Interviewer: What chemical problem does this site pose?

Designer: The target, the ATP synthase epsilon chain from Clostridia, presents strands and loops where oily side chains lie among polar and charged ones. A binder has to fit that surface while compensating any polar group it takes away from water. Our starting point is a helical minibinder of 71 residues. All structures and changes in binding here are computed, not measured.

Interviewer: The target sequence is: MTKVGVFVNSFNLKIVTLDGIEYEGDALSVVARTTSGDVCILKNHANYVAPIEVGKIKIKETDKEKVGACAGGFISVLNNNVRIVATTFEFSEDIDTDRANKAKIKAEKRLLEDKNSKMAEIKLKKALLRLEVSQKK

The starting binder is: QKDDENVKRFIKEFVEIFKSVLDFMSEKALRKMIDFLEDYIDEVDLFGENEEALRKLLRKAEKYLEEKEKQ

In silico complex, binder last:
Amino acid sequence: MTKVGVFVNSFNLKIVTLDGIEYEGDALSVVARTTSGDVCILKNHANYVAPIEVGKIKIKETDKEKVGACAGGFISVLNNNVRIVATTFEFSEDIDTDRANKAKIKAEKRLLEDKNSKMAEIKLKKALLRLEVSQKK
Amino acid sequence: QKDDENVKRFIKEFVEIFKSVLDFMSEKALRKMIDFLEDYIDEVDLFGENEEALRKLLRKAEKYLEEKEKQ
Repeated sequence: MTKVGVFVNSFNLKIVTLDGIEYEGDALSVVARTTSGDVCILKNHANYVAPIEVGKIKIKETDKEKVGACAGGFISVLNNNVRIVATTFEFSEDIDTDRANKAKIKAEKRLLEDKNSKMAEIKLKKALLRLEVSQKK
Repeated sequence: QKDDENVKRFIKEFVEIFKSVLDFMSEKALRKMIDFLEDYIDEVDLFGENEEALRKLLRKAEKYLEEKEKQ
């Protein structure tokens, strides 16, 4: 078996936030969380656009996988170019666990004060995601 | 503090992506994009040309949504 099929089966992926370009490279697949569940994008995927929920983004490269925490955004596929624009994005190795724990505690306290706070629920979900993703190493 | 150059790049990428896909976005995706843009503009302290660019995109998305709702 040759590696030609794996090399030919890649697509360009770019992930952008307000902090700059978080990822740019050739990927074999990317998985993101949408409102209807996870979507998996491969080379030659039809043109597609969807909102991304708070969730993991999994990127498969030739010899490794990368996992990041995404706080929401959009994914688009246009002619084999895949772009993600996100509010925030952090790879597992870059997550500040102490900051994520503090954010979790703050959100939990806010929910004790106002059990119906949607902002606190979202912040708790983001903090729990960061903690989960940070442990994938 | 975020770099002004990174903010301009993000806004340019966002605007270019969504201009190219507005025609085939579903009504649900358009509603989500509009909500995202409104929240984003409020959350990020944008001024001048950067804010105007996002508000123009928001207005265009709203027009596309209205057209889809008339169908």

Replacements always refer to the binder, and each mutant is compared with the reference, the best design so far. What does K2S+F14M+V21L+K28Y do?

Designer: Its predicted effect is negative. It removes a lysine from each of the first two helices and reshapes two nonpolar side chains in helix 1. Neither the start nor this mutant can be placed reliably on the target, so contacts offer no explanation.

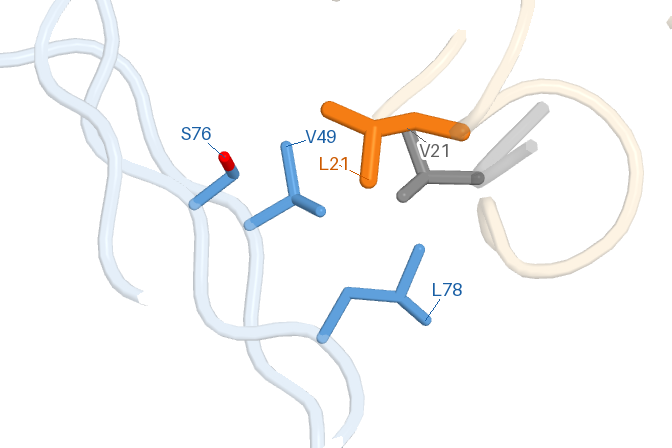
V21L is shown with target V49, S76 and L78; in close-ups the old side chain is gray, the new one orange and the target's residues blue. In every panel, a dashed line is a polar contact in that particular model; the description keeps to bonds found in a majority of the models.

Interviewer: What about E13R?

Designer: It is expected to hurt. This reverses a charge in helix 1, which may mean a positive group is unwelcome there, but neither version has a dependable pose to show why.

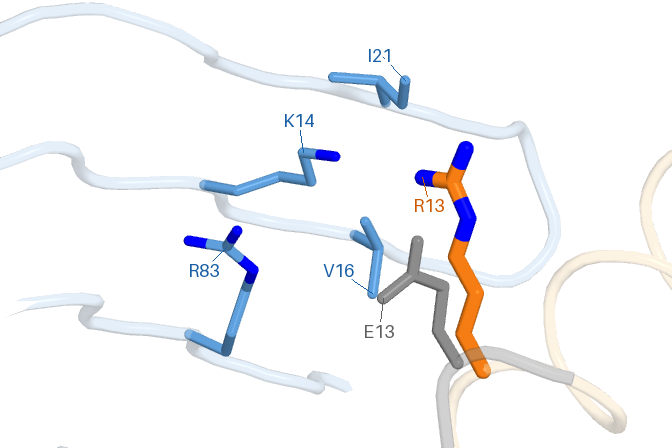
E13R is shown with target K14, V16, I21 and R83.

Interviewer: And E13K?

Designer: That is predicted to diminish binding too. Placement remains uncertain, but two differently shaped basic residues both fall short of glutamate, suggesting that charge matters. E13 stays.

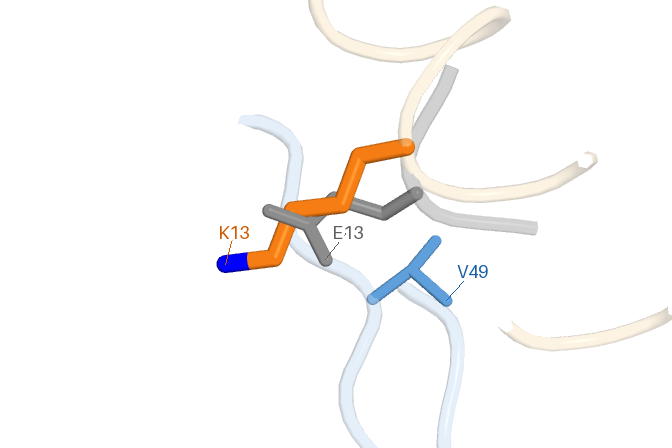
E13K appears with target V49, the old binder laid onto the new pose.

Interviewer: How does F10K+F36S+Y40F fare?

Designer: It is predicted to be harmful. Helix 1 trades an aromatic ring for a charge, while helix 2 loses a ring at 36 and a hydroxyl at 40. Reduced nonpolar surface is a possible cause, though there is no trustworthy interface to inspect.

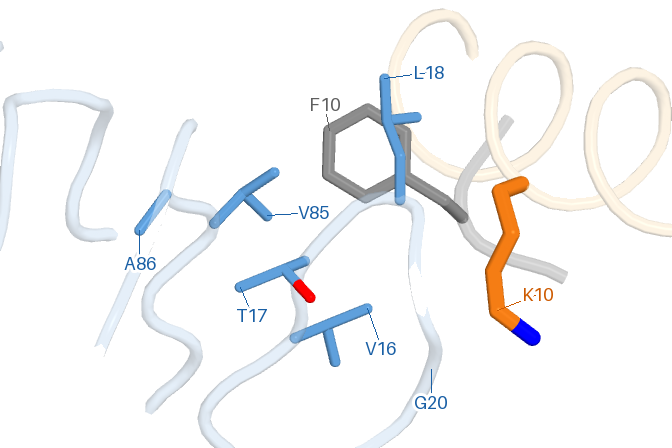
F10K is shown with target V16, T17, L18 and V85.

Interviewer: What happens with F14D+F36Y?

Designer: The pair is predicted to destabilize the complex. An acid replaces a ring in helix 1, and a ring in helix 2 gains a hydroxyl. Both add polarity, but with the pose unresolved I cannot blame either.

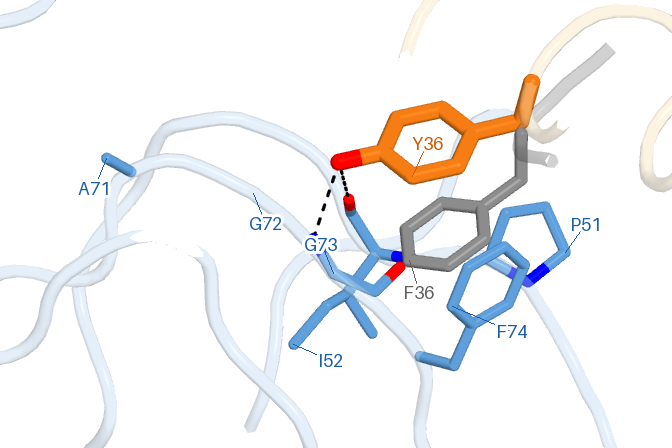
F36Y appears with target P51, G73 and F74, the old binder laid onto the new pose.

Interviewer: And K2R+F10R+F18H+A29F?

Designer: The predicted effect is negative. Two phenylalanines in helix 1 become more polar, position 2 stays basic, and helix 2 gains a ring. No reliable contacts emerge, and the start remains the reference.

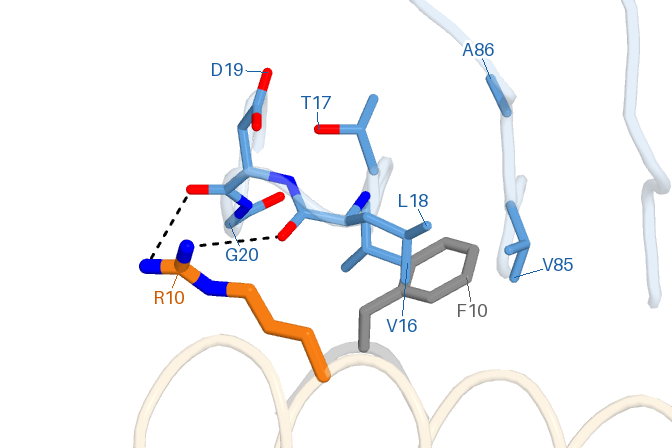
F10R is shown with target V16, L18, D19 and V85.

Interviewer: What does M25F+A29L do?

Designer: It is predicted to boost binding greatly, and becomes the reference. The binder now adopts a well-defined pose, with L29 in helix 2 resting against target V49 and P51. F25, in a loop, makes no consistent target contact. Leucine plausibly reaches that nonpolar patch better than alanine, but F25 could act indirectly, so the credit belongs to the pair.

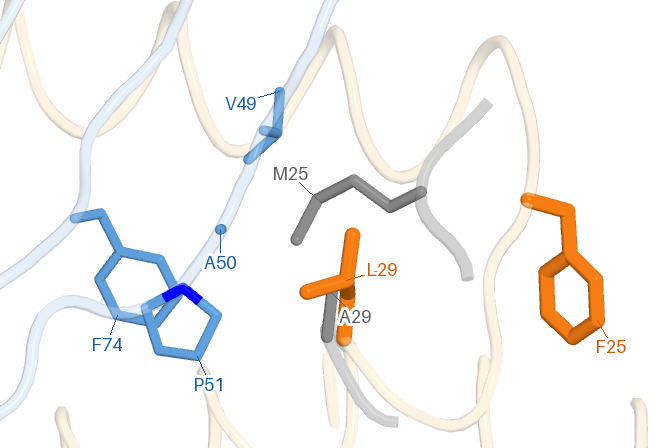
M25F+A29L is shown with target V49, A50, P51 and F74.

Interviewer: From there, what about R9L+F10L+L29A?

Designer: This mutant is expected to help, and all three replacements carry forward. In helix 1, R9 lies against target I21, whereas L9 reaches both I21 and V16, a natural match for leucine. L10 keeps the phenylalanine's partners, target V16, T17, L18 and V85. A29 only grazes target V49, so the pose evidently survives without L29.

Elsewhere, binder E16, F24 and F25 gain contacts with target R83, L78 and N47, respectively, while binder F14 loses target F74 and binder Y40 loses its packing against target L18. The benefit may lie in this broader resettling.

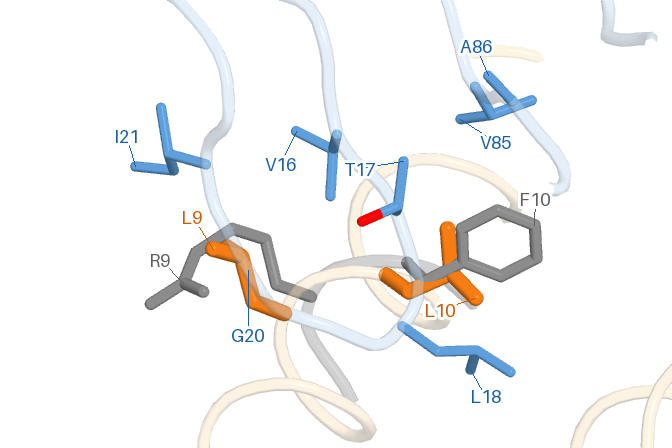
R9L+F10L is shown with target V16, T17, L18, I21 and V85.

Interviewer: How does N6E+A29G compare?

Designer: It is predicted to be very harmful. In the reference, N6 in helix 1 hydrogen-bonds to the backbone of target D19 and nestles against D19 and G20; the mutant has no dependable pose. Glutamate's side chain cannot donate a hydrogen bond and may repel that aspartate, while glycine could loosen helix 2.

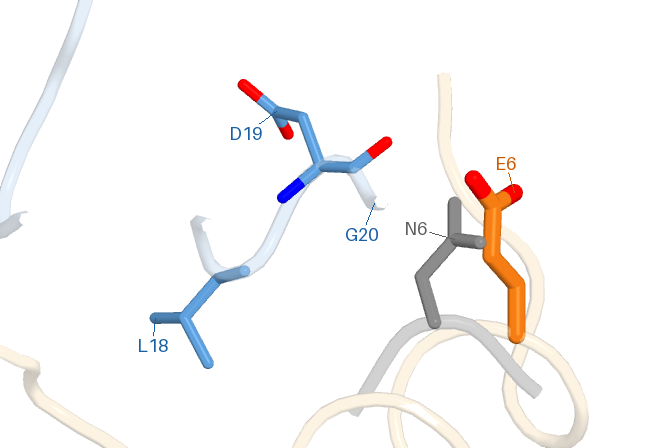
N6E appears with target L18, D19 and G20, the mutant laid onto the earlier design's pose.

Interviewer: And V7I+E13D+Y40F?

Designer: The predicted effect is strongly negative, and the placement becomes uncertain. In the reference, E13 forms salt bridges with target K14 and R83 and leans on target V16. Aspartate keeps the charge but is one carbon shorter, perhaps too short to reach. However, V7 contacts target L18, and Y40 brushes target L18, A86 and T87, so their replacements may contribute.

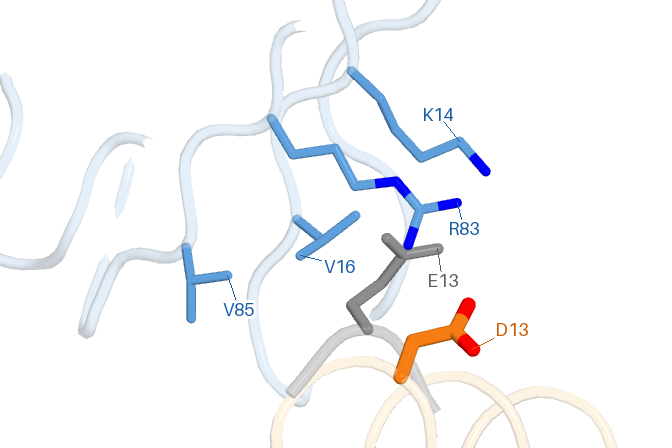
E13D is shown with target K14, V16, R83 and V85.

Interviewer: What about S20A alone?

Designer: It is expected to hurt, so serine stays. Both residues only skim target L78 from helix 1, and the contacts do not explain the difference.

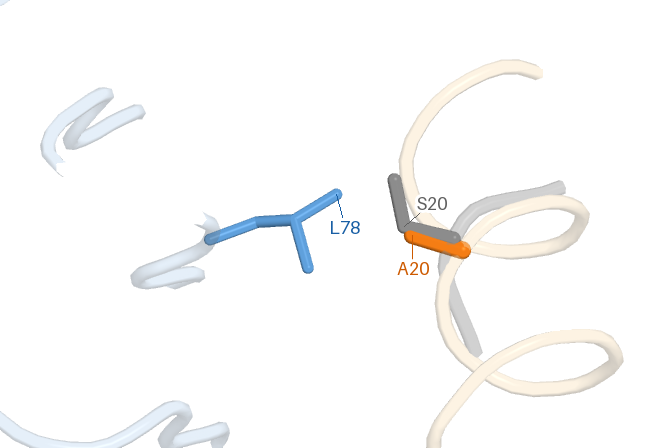
S20A is shown with target L78.

Interviewer: What comes of N6L+S20G?

Designer: It is predicted to destabilize the complex severely, leaving no clear pose. Leucine lacks the amide with which N6 can hydrogen-bond to the backbone of target D19. Glycine at 20, where serine just reaches target L78, may also weaken helix 1. Either could be responsible.

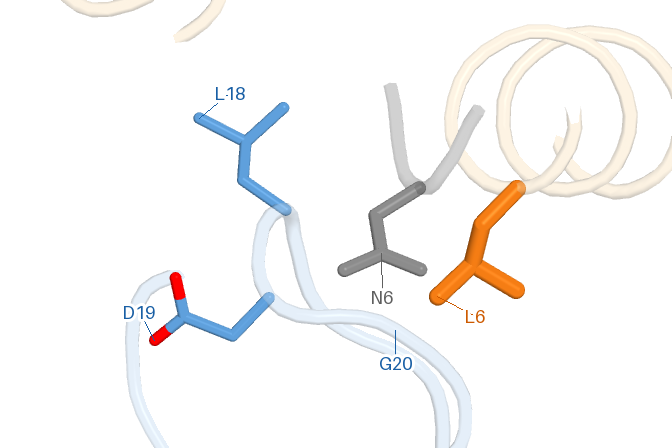
N6L is shown with target L18, D19 and G20.

Interviewer: And M33Y?

Designer: That replacement is predicted to stabilize the complex, and it joins the reference. Both methionine and tyrosine meet target F74 from helix 2, and binder F36 now gains a contact with target V85. Since it comes alone, M33Y earns the credit. My inference is that a rigid ring suits the target's phenylalanine better than a flexible chain and helps seat the helix.

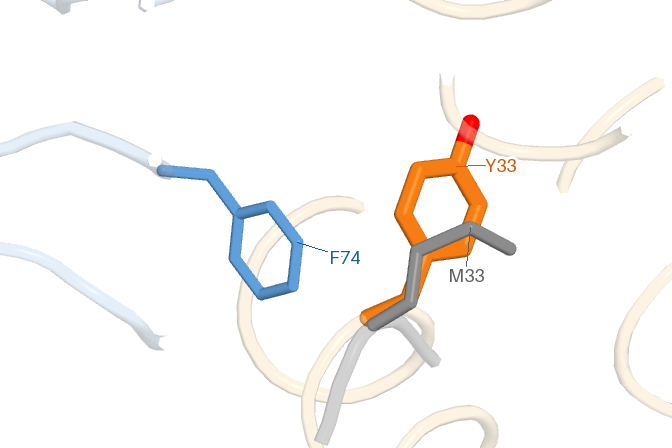
M33Y is shown with target F74.

Interviewer: What does V7T+E13Q+F14A+F24Q do?

Designer: It is predicted to diminish binding sharply. In the reference, V7, F14 and F24 cover target L18, V85 and L78, respectively, and E13 pairs with target K14 and R83. The mutant cannot be placed with confidence. It neutralizes the acid and makes three nonpolar groups smaller or more polar, probably weakening helix 1's hold at several points.

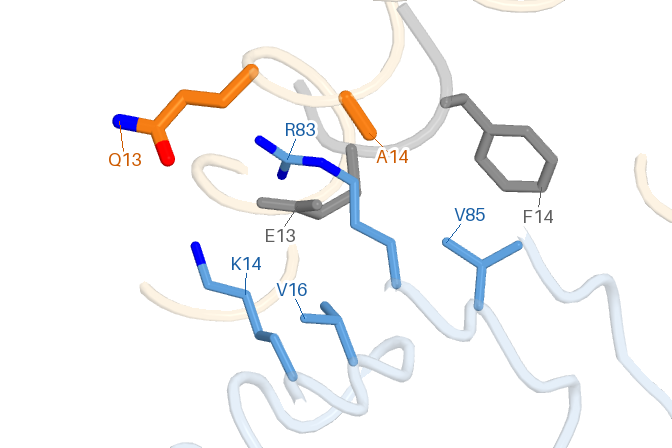
E13Q+F14A appears with target K14, V16, R83 and V85, the mutant laid onto the earlier design's pose.

Interviewer: How about V7K+E13D+Y40I+V44S?

Designer: This is expected to hurt badly, and no reliable pose remains. V7 and the loop residue V44 both lie against target L18, for which lysine and serine seem poor partners. The acid that bridges target K14 and R83 is shortened again, and Y40 gives up the ring beside target T87. Their separate costs are unknown.

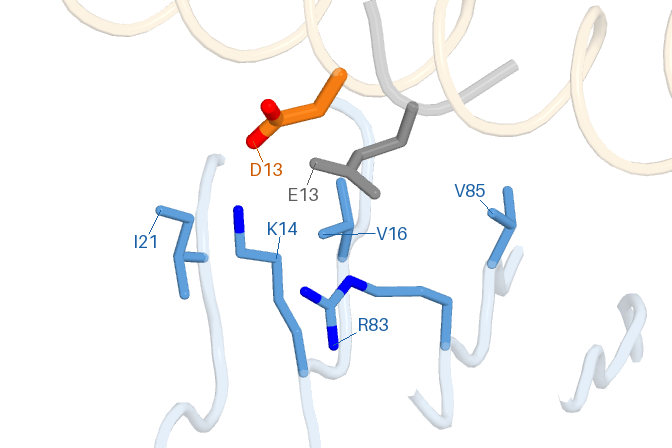
E13D is shown with target K14, V16, I21, R83 and V85.

Interviewer: And E16L+F24I+F25Y+K32I?

Designer: The predicted effect is positive, making this the new reference. K32 contacts only target P51, whereas I32 spans target V49, P51 and F74, a nonpolar patch that should suit isoleucine. Position 24 moves from target L78 to N47, Y48 and V49, taking over the partners of F25, while Y25 has no lasting contact. L16 rests against target R83, as E16 does.

Binder D23 also gains a hydrogen bond to target N47, and L9 picks up target V16 and G20. In exchange, binder V7 and L46 ease away from target L18, and E43 from target T87. Better nonpolar coverage is a reasonable explanation, but no replacement is isolated.

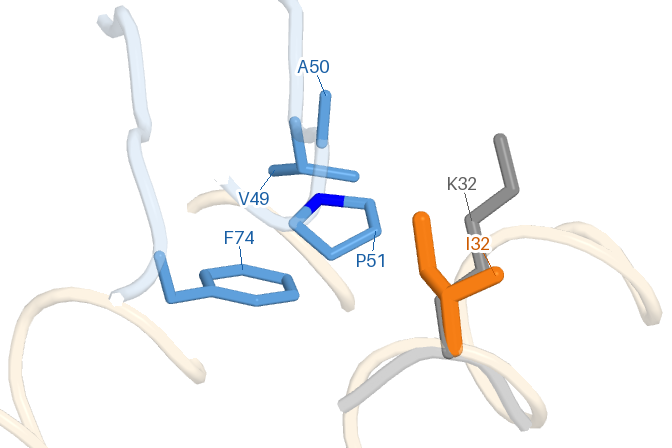
K32I is shown with target V49, A50, P51 and F74.

Interviewer: What happens with K19F+I32V?

Designer: It is predicted to be harmless, with about the same result, so the reference stands. V32 keeps target P51 and F74 but no longer reaches V49. In helix 1, K19 grazes target L78, and F19 finds no regular partner. A smaller branched residue seems tolerable at 32, unless the two replacements offset each other.

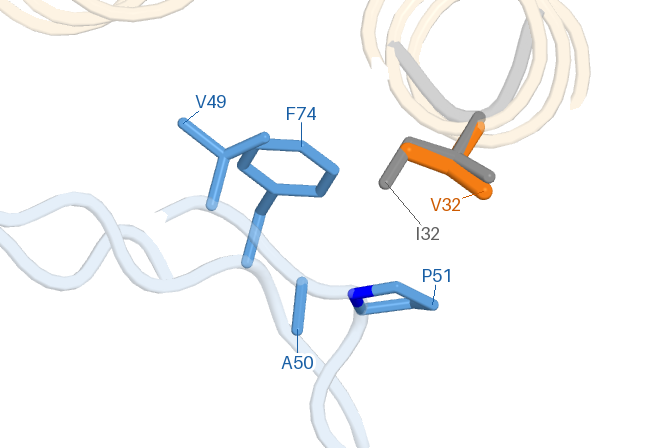
I32V is shown with target V49, A50, P51 and F74.

Interviewer: And N6L+I17N+F36H+L46W?

Designer: It is predicted to be highly harmful and is not kept. In the reference, I17 in helix 1 sits among target F74, S76, R83 and V85, while F36 in helix 2 covers target G73, F74 and V85. The mutant has no settled pose, plausibly because polar groups now face that largely oily surface. It also removes the asparagine bonded to target D19 and adds bulk at loop position 46, which lightly touches target L18.

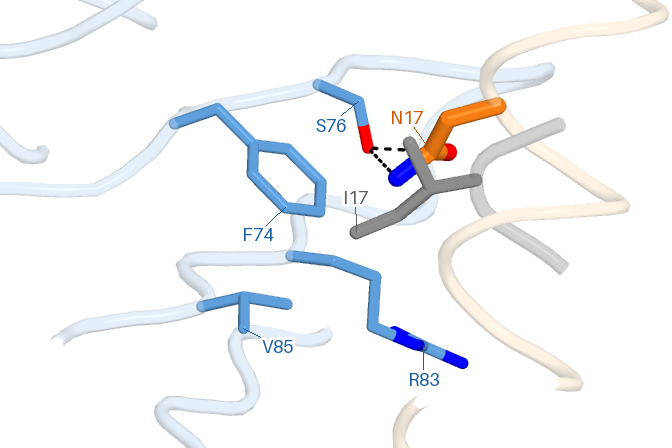
I17N is shown with target F74, S76, R83 and V85.

Interviewer: Which design comes out best overall?

Designer: The one carrying R9L+F10L+E16L+F24I+M25Y+K32I+M33Y, with position 29 back at alanine. Together these are predicted to boost binding greatly over the start, and the interface is modelled with confidence. Its sequence is: QKDDENVKLLIKEFVLIFKSVLDIYSEKALRIYIDFLEDYIDEVDLFGENEEALRKLLRKAEKYLEEKEKQ

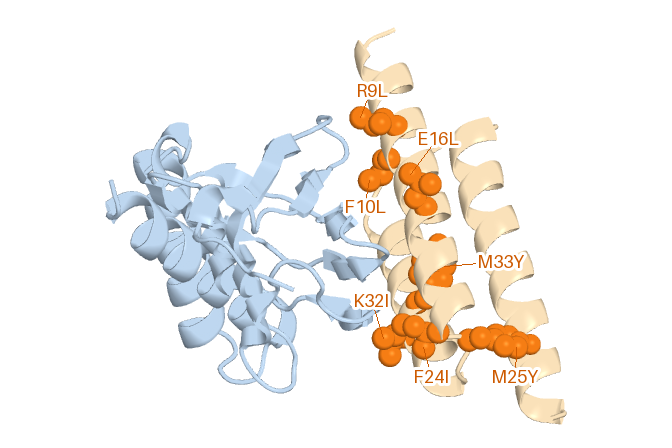
The whole final complex is shown with the target pale blue, the binder pale orange and the side chains that differ from the start as orange spheres.

Interviewer: So what does this target want from a binder?

Designer: The predictions favor a broad nonpolar face built from two helices. Leucines at binder positions 9 and 10 cover the target's V16 to I21 stretch, and binder V44 adds a contact with target L18. Binder F14, I17, Y33 and F36 gather over target F74 and V85, with tyrosine preferred to methionine at 33. Branched aliphatic residues at 24 and 32 cover the target from N47 to P51.

They also favor well-placed polar partners: asparagine at 6 for the backbone of target D19, and glutamate at 13 for target K14 and R83. Binder D23 hydrogen-bonds to target N47 and binder E43 forms a salt bridge with target K126, though no mutant tests either.

The predictions disfavor a positive charge at 13 and alanine at 20. On the less direct evidence of combined replacements, they also argue against shortening or neutralizing E13, replacing N6, putting glycine in the helices, and making the nonpolar face more polar.